Client: The target is an ADP-ribosyltransferase domain-containing protein from Mycobacteriales.

Target sequence: MAIARALDALNQALGKLPDHQGPVVRHTNLPEQELARYQPGQTVVETGFTSTTKNPNGASALFEGGSNVEFQIISKTGKDVSGLSKSPEEMEVLFRSGTPFACTQRWTDPATGRTFIRLVEQ

Starting nanobody sequence: QVQLVESGGGLVQPGGSLRLSCAASGFIDSLGSIAWFRQAPGKEREGVSWLSIYFDRTTYVDSVKDRFTISRHNANNTVYLQMNMLKPEDTAIYYCAATPSLISGRSESDFSYWGQGTQVTVSS

Predicted starting complex, target first:
């Protein structure tokens, strides 16, 4: 189908960029139904492209204010797209569609209500 | 359920050095970032230095850059602040703070766990 071929082409183009191995983080707001997909011991395959950062210095244009979840991800094949980004100082790492992640930990900070989810790329 | 305990404060002459320690205990596997804050008399508490544990990256406020060094020793779950070339303006109560976040803001509202503080006084 045309949509599936466009996603394949985008995945192939991203595949030419350098891999990042190591930690990345993503801040986002998810409804509870989506948060429920991430349970320790489960593997989640992301059908969309997952945007993350390896910038440890905090908030950027990549992060939405008031996020309820932080994903802490160990990347193997996430693509460093900082050379293509409008904000290269955010050090964006983009995971291609179809990337599998094992959820290894999940906890909620009672002080802030924010949920932290650790993922390891498979 | 993380406890942070600062130590190493004291009285020191201008130009001197001190090393502050922050010992972490409890559910420390959840910690992503650790920071030092300070509060001078009559002033608001301000950030001094930040350490991202998994990115192994350090950041400093400009007024202490090249004089202070934050570091971590995993074996005893302790974070240090080495303070060199101390000035009277460095006089403050120094606090250790931590958050589960791997990426945090720099303000005190971004930190969930706090120690009791240790006094540093720089005076002749």
């Amino acid at each position: 189908m045309a949509i599936a071929r466009a996603l394949d082409a985008l995945n192939q183009a991203l595949g030419k960029l350098p891999d990042h191995q190591g930690p990345v983080v993503r801040h986002t707001n998810l409804p509870e139904q989506e948060l429920a997909r991430y349970q320790p011991g489960q593997t989640v395959v992301e059908t969309g492209f997952t945007s993350t950062t390896k910038n440890p210095n905090g908030a950027s244009a990549l992060f939405e204010g008031g996020s309820n979840v932080e994903f802490q991800i160990i990347s193997k094949t996430g693509k460093d797209v900082s050379g293509l980004s409008k904000s290269p100082e955010e050090m964006e790492v983009l995971f291609r569609s179809g990337t599998p992640f094992a959820c290894t930990q999940r906890w909620t900070d009672p002080a802030t209500g924010r949920t932290f989810i650790r993922l390891v790329e498979q | 359920q993380v406890q942070l305990v600062e130590s190493g404060g004291g009285l020191v002459q201008p130009g001197g050095s001190l090393r502050l320690s922050c010992a972490a205990s409890g559910f420390i596997d959840s910690l992503g970032s650790i920071a030092w804050f300070r509060q001078a008399p009559g002033k608001e508490r301000e950030g001094v230095s930040w350490l991202s544990i998994y990115f192994d990256r350090t950041t400093y406020v400009d007024s202490v850059k090249d004089r202070f060094t934050i570091s971590r020793h995993n074996a005893n779950n302790t974070v240090y602040l080495q303070m060199n070339m101390l000035k009277p303006e460095d006089t403050a109560i120094y606090y250790c703070a931590a958050t589960p976040s791997l990426i945090s803001g720099r303000s005190e509202s971004d930190f969930s766990y706090w120690g009791q503080g240790t006094q540093v006084t720089v005076s002749s």

Consultant: All the structures and binding effects we discuss are computed predictions, not measurements.

Client: What does Ser101Phe do in the binder's CDR3?

Consultant: It is predicted to diminish binding. Ser101 hydrogen-bonds to target Glu70, which a phenylalanine side chain cannot do. That may be the cost, though the mutant has no reliable pose to inspect.

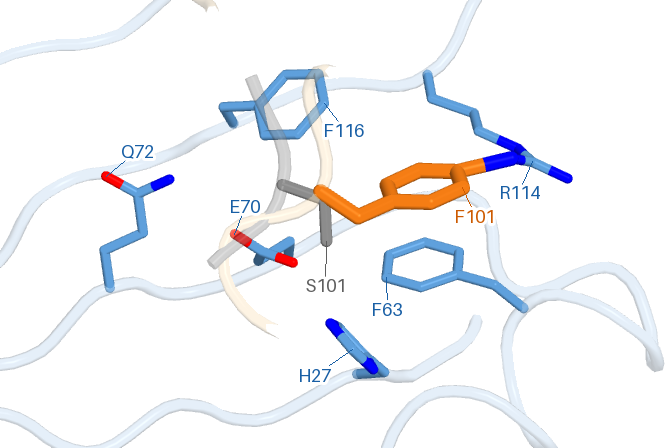
Ser101Phe is shown near target Glu70 and Phe116, with the old side chain gray, the new one orange and target residues blue. Dashes in these pictures mark polar contacts in a single prediction; a bond that most other predictions lack is treated as absent in the text.

Client: And Asp29Gln/Phe55Gln, in CDR1 and CDR2?

Consultant: Predicted affinity decreases. Asp29 bonds to target Arg118 through its backbone, while Phe55 rests against target Pro23, Val24, Val25, Lys54 and Pro56. Polar glutamine probably suits that largely hydrophobic patch poorly, but the new pose is uncertain and either replacement could be responsible.

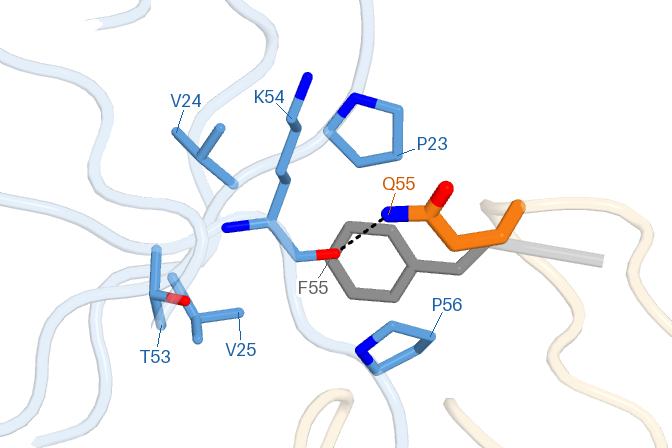
Phe55Gln is shown beside target Pro23, Val25 and Pro56.

Client: What about Ser101Arg/Tyr113Ala in CDR3?

Consultant: The calculation disfavors it. A long cation replaces the serine bonded to target Glu70, and alanine replaces a tyrosine that only grazes target Asp109. No dependable pose emerges, so nothing shows arginine pairing with the glutamate.

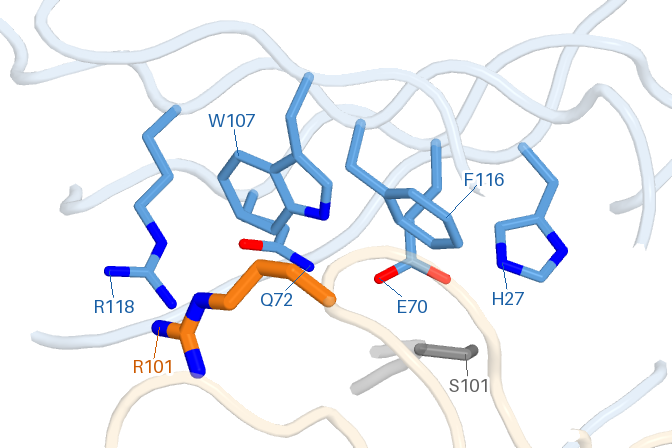
Ser101Arg is overlaid on the earlier pose near target Glu70 and Gln72.

Client: How does Tyr54Ile/Phe55Val fare?

Consultant: The predicted effect is negative. Tyr54 lies against target Pro23 and Arg118 and hydrogen-bonds to the latter. Exchanging both CDR2 rings for smaller, branched side chains may leave that surface poorly covered, though the new contacts are unresolved.

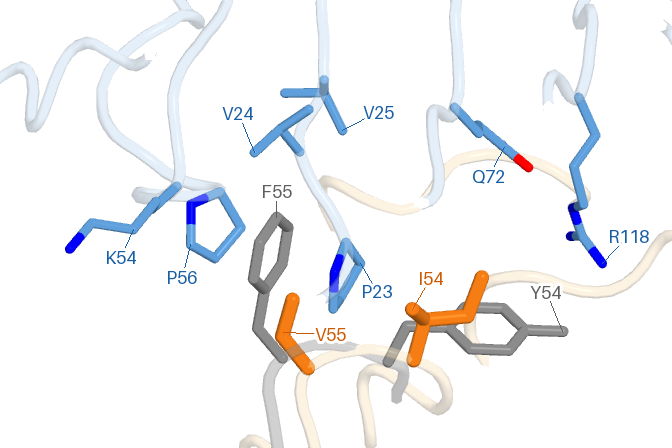
Tyr54Ile/Phe55Val is shown with target Pro23, Val25, Pro56 and Arg118.

Client: And Tyr54Met/Arg106Lys?

Consultant: Predicted affinity increases greatly, and this mutant replaces the starting design as the incumbent. Met54 gives up target Arg118, keeps Pro23 and reaches Ile74, so a flexible hydrophobic chain may fit better here. Binder position 106 only brushes target Asn57 before and after, while binder Tyr113 gains contact with target Trp107. Neither replacement is tested alone, so the credit belongs to the pair.

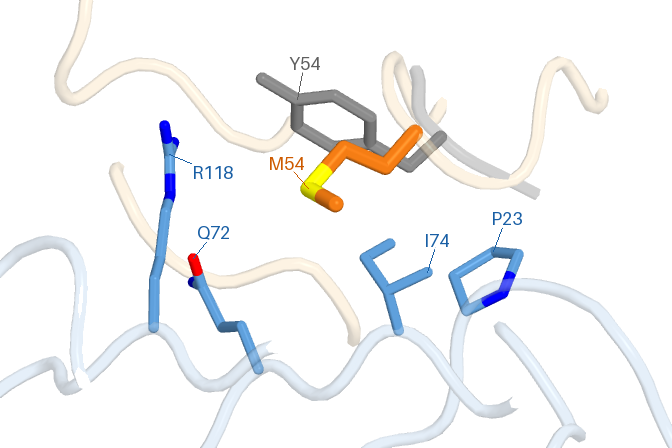
Tyr54Met is shown among target Pro23, Ile74 and Arg118.

Client: On that background, what does Phe27Trp/Ser112Phe do?

Consultant: It is less likely to bind, by the model. Position 27 in CDR1 loses its faint touch on target Trp107. Phe112 trades serine's hydrogen bond to target Asp109 for packing against Trp107, Asp109 and Phe116, and binder Asp110 gains a salt bridge to target Arg114. The lost bond may matter, but the contacts don't readily explain the decline.

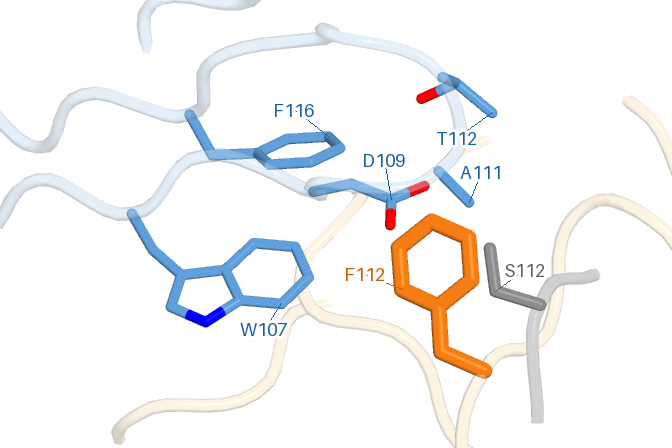
Ser112Phe is shown beside target Trp107, Asp109 and Phe116.

Client: What happens with Ser101Ala/Ile103Lys?

Consultant: Predicted affinity decreases sharply. Alanine lacks the hydroxyl that bonds to target Glu70, and lysine puts a charge where Ile103 meets target Val25, Pro56 and Gly58. Either could hurt, and there is no trustworthy pose to consult.

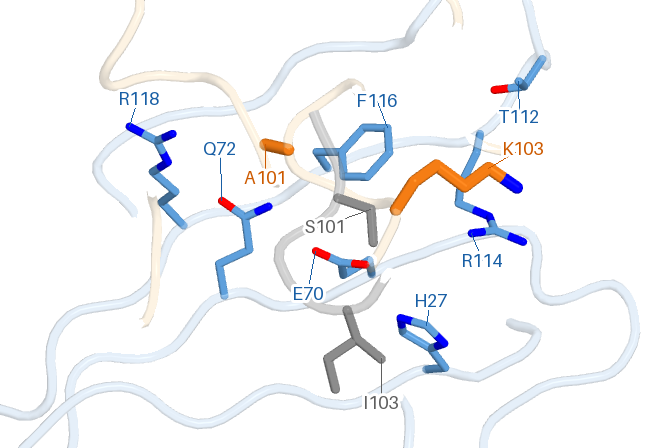
Ser101Ala/Ile103Lys is overlaid on the earlier pose, with target Glu70, Gln72 and Phe116.

Client: And Phe27Thr/Ser101Glu?

Consultant: The calculation strongly disfavors it. Phe27 has little target contact to lose, but Ser101 touches target Glu70 and Phe116. A glutamate there might repel Glu70, although the mutant's placement is uncertain.

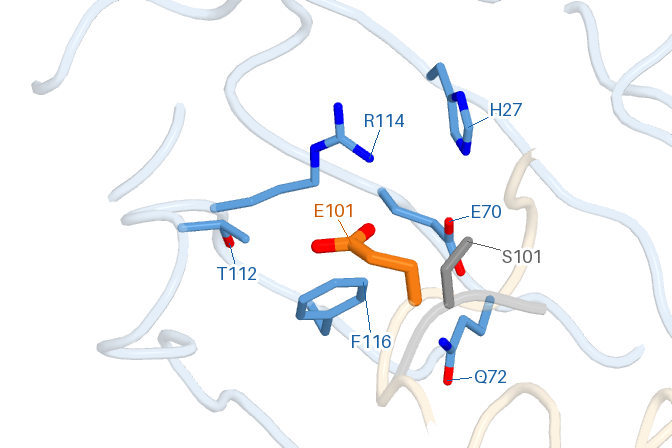
Ser101Glu is overlaid on the earlier pose near target Glu70 and Phe116.

Client: How about Phe55Leu/Ser112Tyr?

Consultant: It is predicted to diminish binding greatly. Leucine is hydrophobic but lacks the flat ring lying against target Pro23, Val25, Lys54 and Pro56. Tyrosine may be too long to reproduce serine's bond to target Asp109. Without a reliable pose, both explanations are tentative.

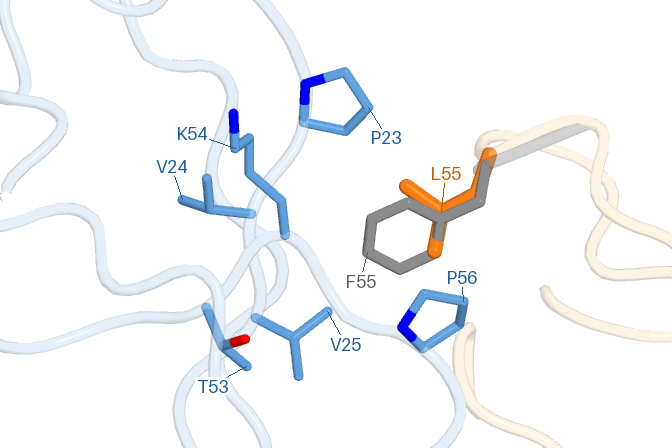
Phe55Leu is shown with target Pro23, Val25, Lys54 and Pro56.

Client: And Phe27Ser/Phe55Ile?

Consultant: The predicted effect is strongly negative. The model cannot place this mutant with confidence. Isoleucine may cover the patch around target Val25 poorly, though losing Phe27 could also alter the binder's own loop.

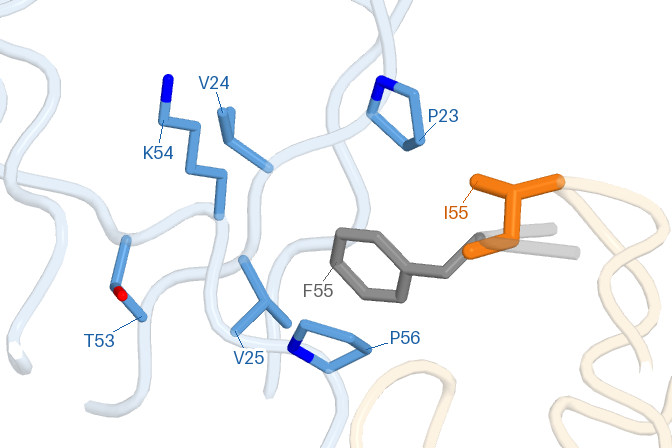
Phe55Ile is shown beside target Pro23, Val25 and Pro56.

Client: What does Ser30Asp/Leu102Arg do?

Consultant: By the model, it is far less likely to bind. Ser30 sits against target Trp107, and Leu102 against target Val25 and Gln72, with a backbone bond to Glu70. Burying charges at these sites could be costly, but the new arrangement is unresolved.

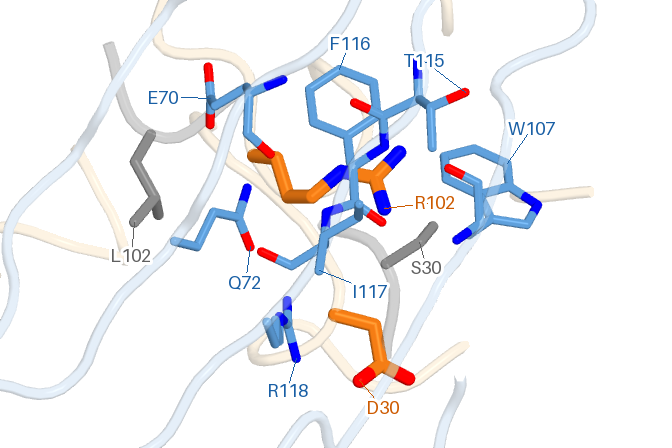
Ser30Asp/Leu102Arg is overlaid on the earlier pose, with target Glu70, Gln72 and Trp107.

Client: And Phe27Ser/Pro100Lys?

Consultant: Predicted affinity decreases. Ser27 makes no lasting target contact. Lys100 keeps the backbone bond to target Gln72 and the packing against Trp107 and Phe116, but loses proline's contact with Asp109 despite its complementary charge. Proline's rigidity may help shape CDR3.

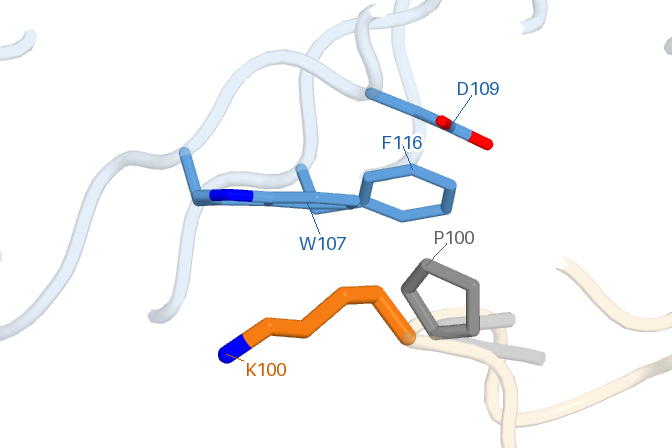
Pro100Lys is shown with target Trp107, Asp109 and Phe116.

Client: How does Ser101Ile/Leu102His fare?

Consultant: It is heavily disfavored by the calculation. Both hydrogen bonds to target Glu70 disappear: Ile101 lies against target Trp107 and Phe116, and His102 hardly reaches the surface. Binder Ile103 also loses target Val25, and binder Tyr113 loses target Trp107. New contacts from binder Met54 to target Gln72, and from binder Ser104 to the backbone of target Pro56, apparently cannot compensate.

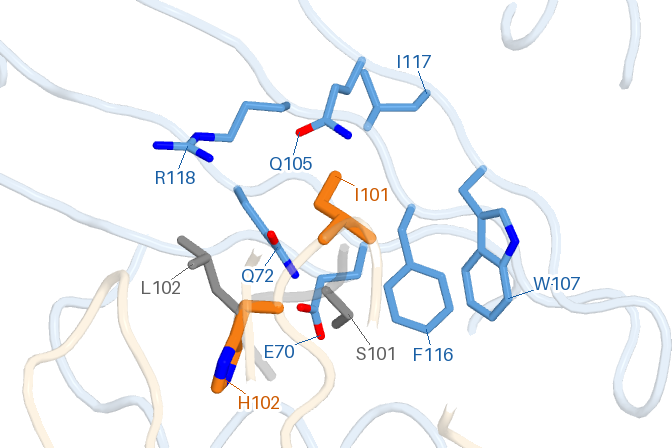
Ser101Ile/Leu102His is shown near target Glu70, Trp107 and Phe116, with the old binder overlaid on the new pose.

Client: What about Met54Ile alone?

Consultant: The predicted effect is negative. Ile54 keeps target Pro23 but loses Ile74, while binder Ser104 gains a hydrogen bond to target Asn57. This suggests that methionine's reach matters as well as its hydrophobicity.

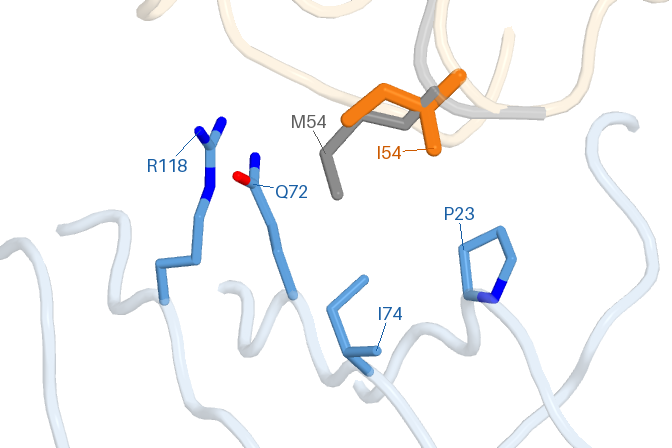
Met54Ile is shown near target Pro23 and Ile74.

Client: And Leu102Trp?

Consultant: It is predicted to boost binding and becomes the incumbent. Trp102 keeps leucine's contacts with target Val25 and Gln72 and the backbone bond to Glu70, and adds Pro23, Ile74 and Arg118. The broad ring seems to outweigh the losses elsewhere: binder Asp29, Met54 and Tyr113 let go of target Arg118, Ile74 and Trp107, respectively.

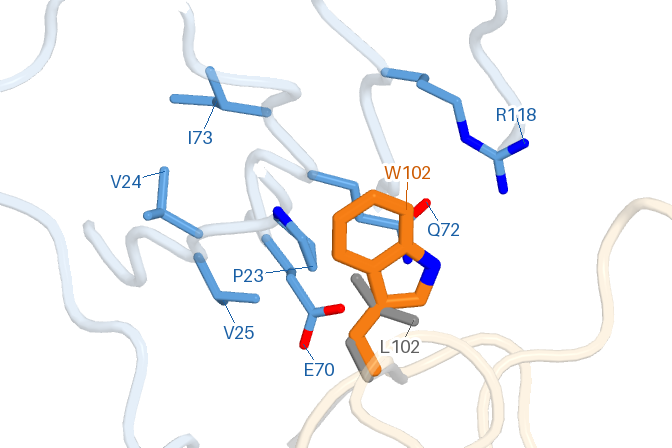
Leu102Trp is shown among target Pro23, Val25, Gln72 and Arg118.

Client: With Trp102 in place, what does Ser104Val/Asp110Glu do?

Consultant: The calculation favors it, so both replacements join the incumbent. Ser104 only skims target Pro56, whereas Val104 makes backbone-to-backbone hydrogen bonds with target Pro56 and Gly58, perhaps because valine prefers an extended backbone. Glu110, one carbon longer than the unengaged aspartate, forms a salt bridge with target Arg114. Their contributions can't be separated.

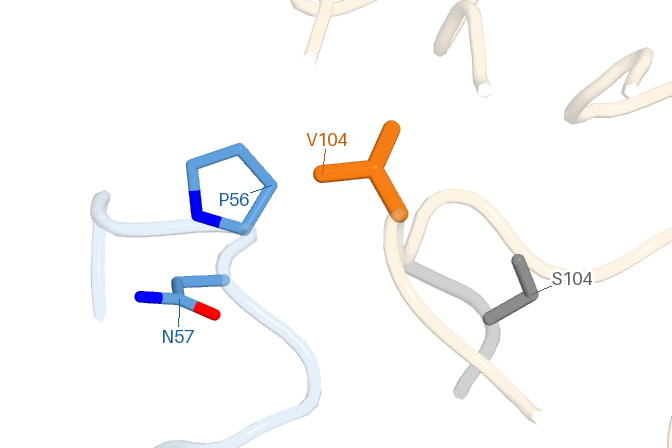
Ser104Val is shown by target Pro56 and Asn57, with the old binder overlaid on the new pose.

Client: What about Phe55His/Arg57Thr?

Consultant: The model finds it less likely to bind. Of the target patch under Phe55, His55 retains only Pro56, and Thr57 scarcely touches that proline, against which Arg57 rests. A smaller, more polar ring and a shorter neighbor probably leave the patch exposed.

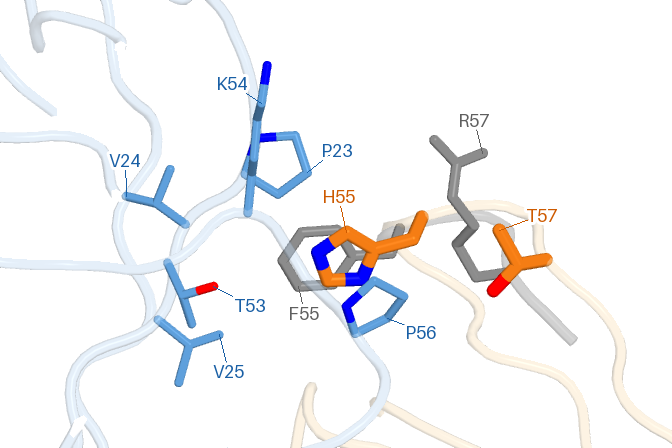
Phe55His/Arg57Thr is shown with target Pro23, Val25 and Pro56.

Client: And Phe55Leu/Glu110Phe?

Consultant: Predicted affinity decreases steeply. Leu55 loses target Val24 and Val25, and Phe110 cannot form the salt bridge to target Arg114. Binder Trp102 exchanges target Ile73 for Val24, and binder Ile103 picks up target Ala59, apparently to little benefit. Either replacement could drive the drop.

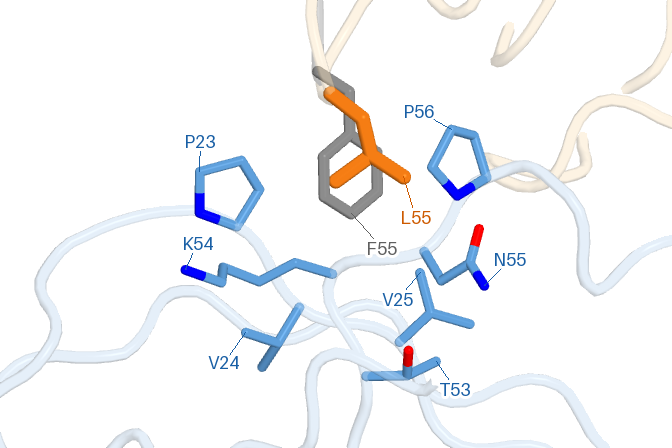
Phe55Leu is shown beside target Pro23, Val24, Val25 and Pro56.

Client: Which design comes out best overall?

Consultant: The one carrying Tyr54Met/Leu102Trp/Ser104Val/Arg106Lys/Asp110Glu, which is predicted to bind far better than the start.

Final sequence: QVQLVESGGGLVQPGGSLRLSCAASGFIDSLGSIAWFRQAPGKEREGVSWLSIMFDRTTYVDSVKDRFTISRHNANNTVYLQMNMLKPEDTAIYYCAATPSWIVGKSESEFSYWGQGTQVTVSS

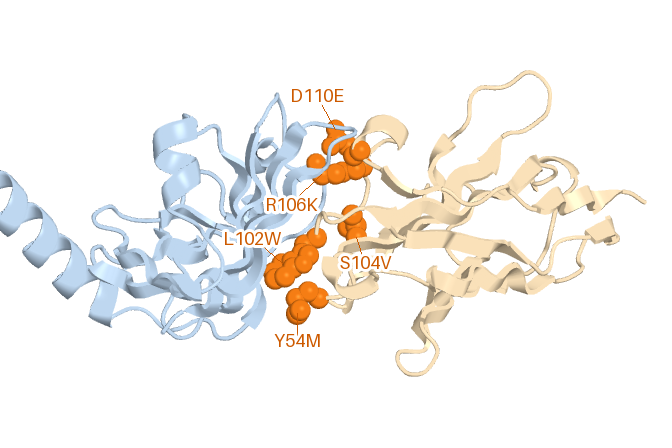
The whole final complex is shown with the target pale blue, the binder pale orange and the side chains that differ from the start as orange spheres.

Client: So what does this target want from a binder?

Consultant: The predictions favor broad hydrophobic cover over target Pro23, Val25 and Pro56. The binder supplies it with flexible Met54, aromatic Phe55 and Trp102, and aliphatic Ile103, while Pro100 lies against target Trp107 and Phe116.

Around that core they favor well-placed polar groups: small hydroxyls at binder 101 and 112 for target Glu70 and Asp109, and, introduced together, Glu110 for target Arg114 and Val104 for backbone pairing with target Pro56 and Gly58.

They argue against bulk at binder 101 or 112, isoleucine at 54, positive charge at 100, 102 or 103, and smaller or more polar residues at 55. Most of those warnings come from paired replacements, so they are tentative, but every mutant that alters Phe55 or Ser101 is predicted to bind less well.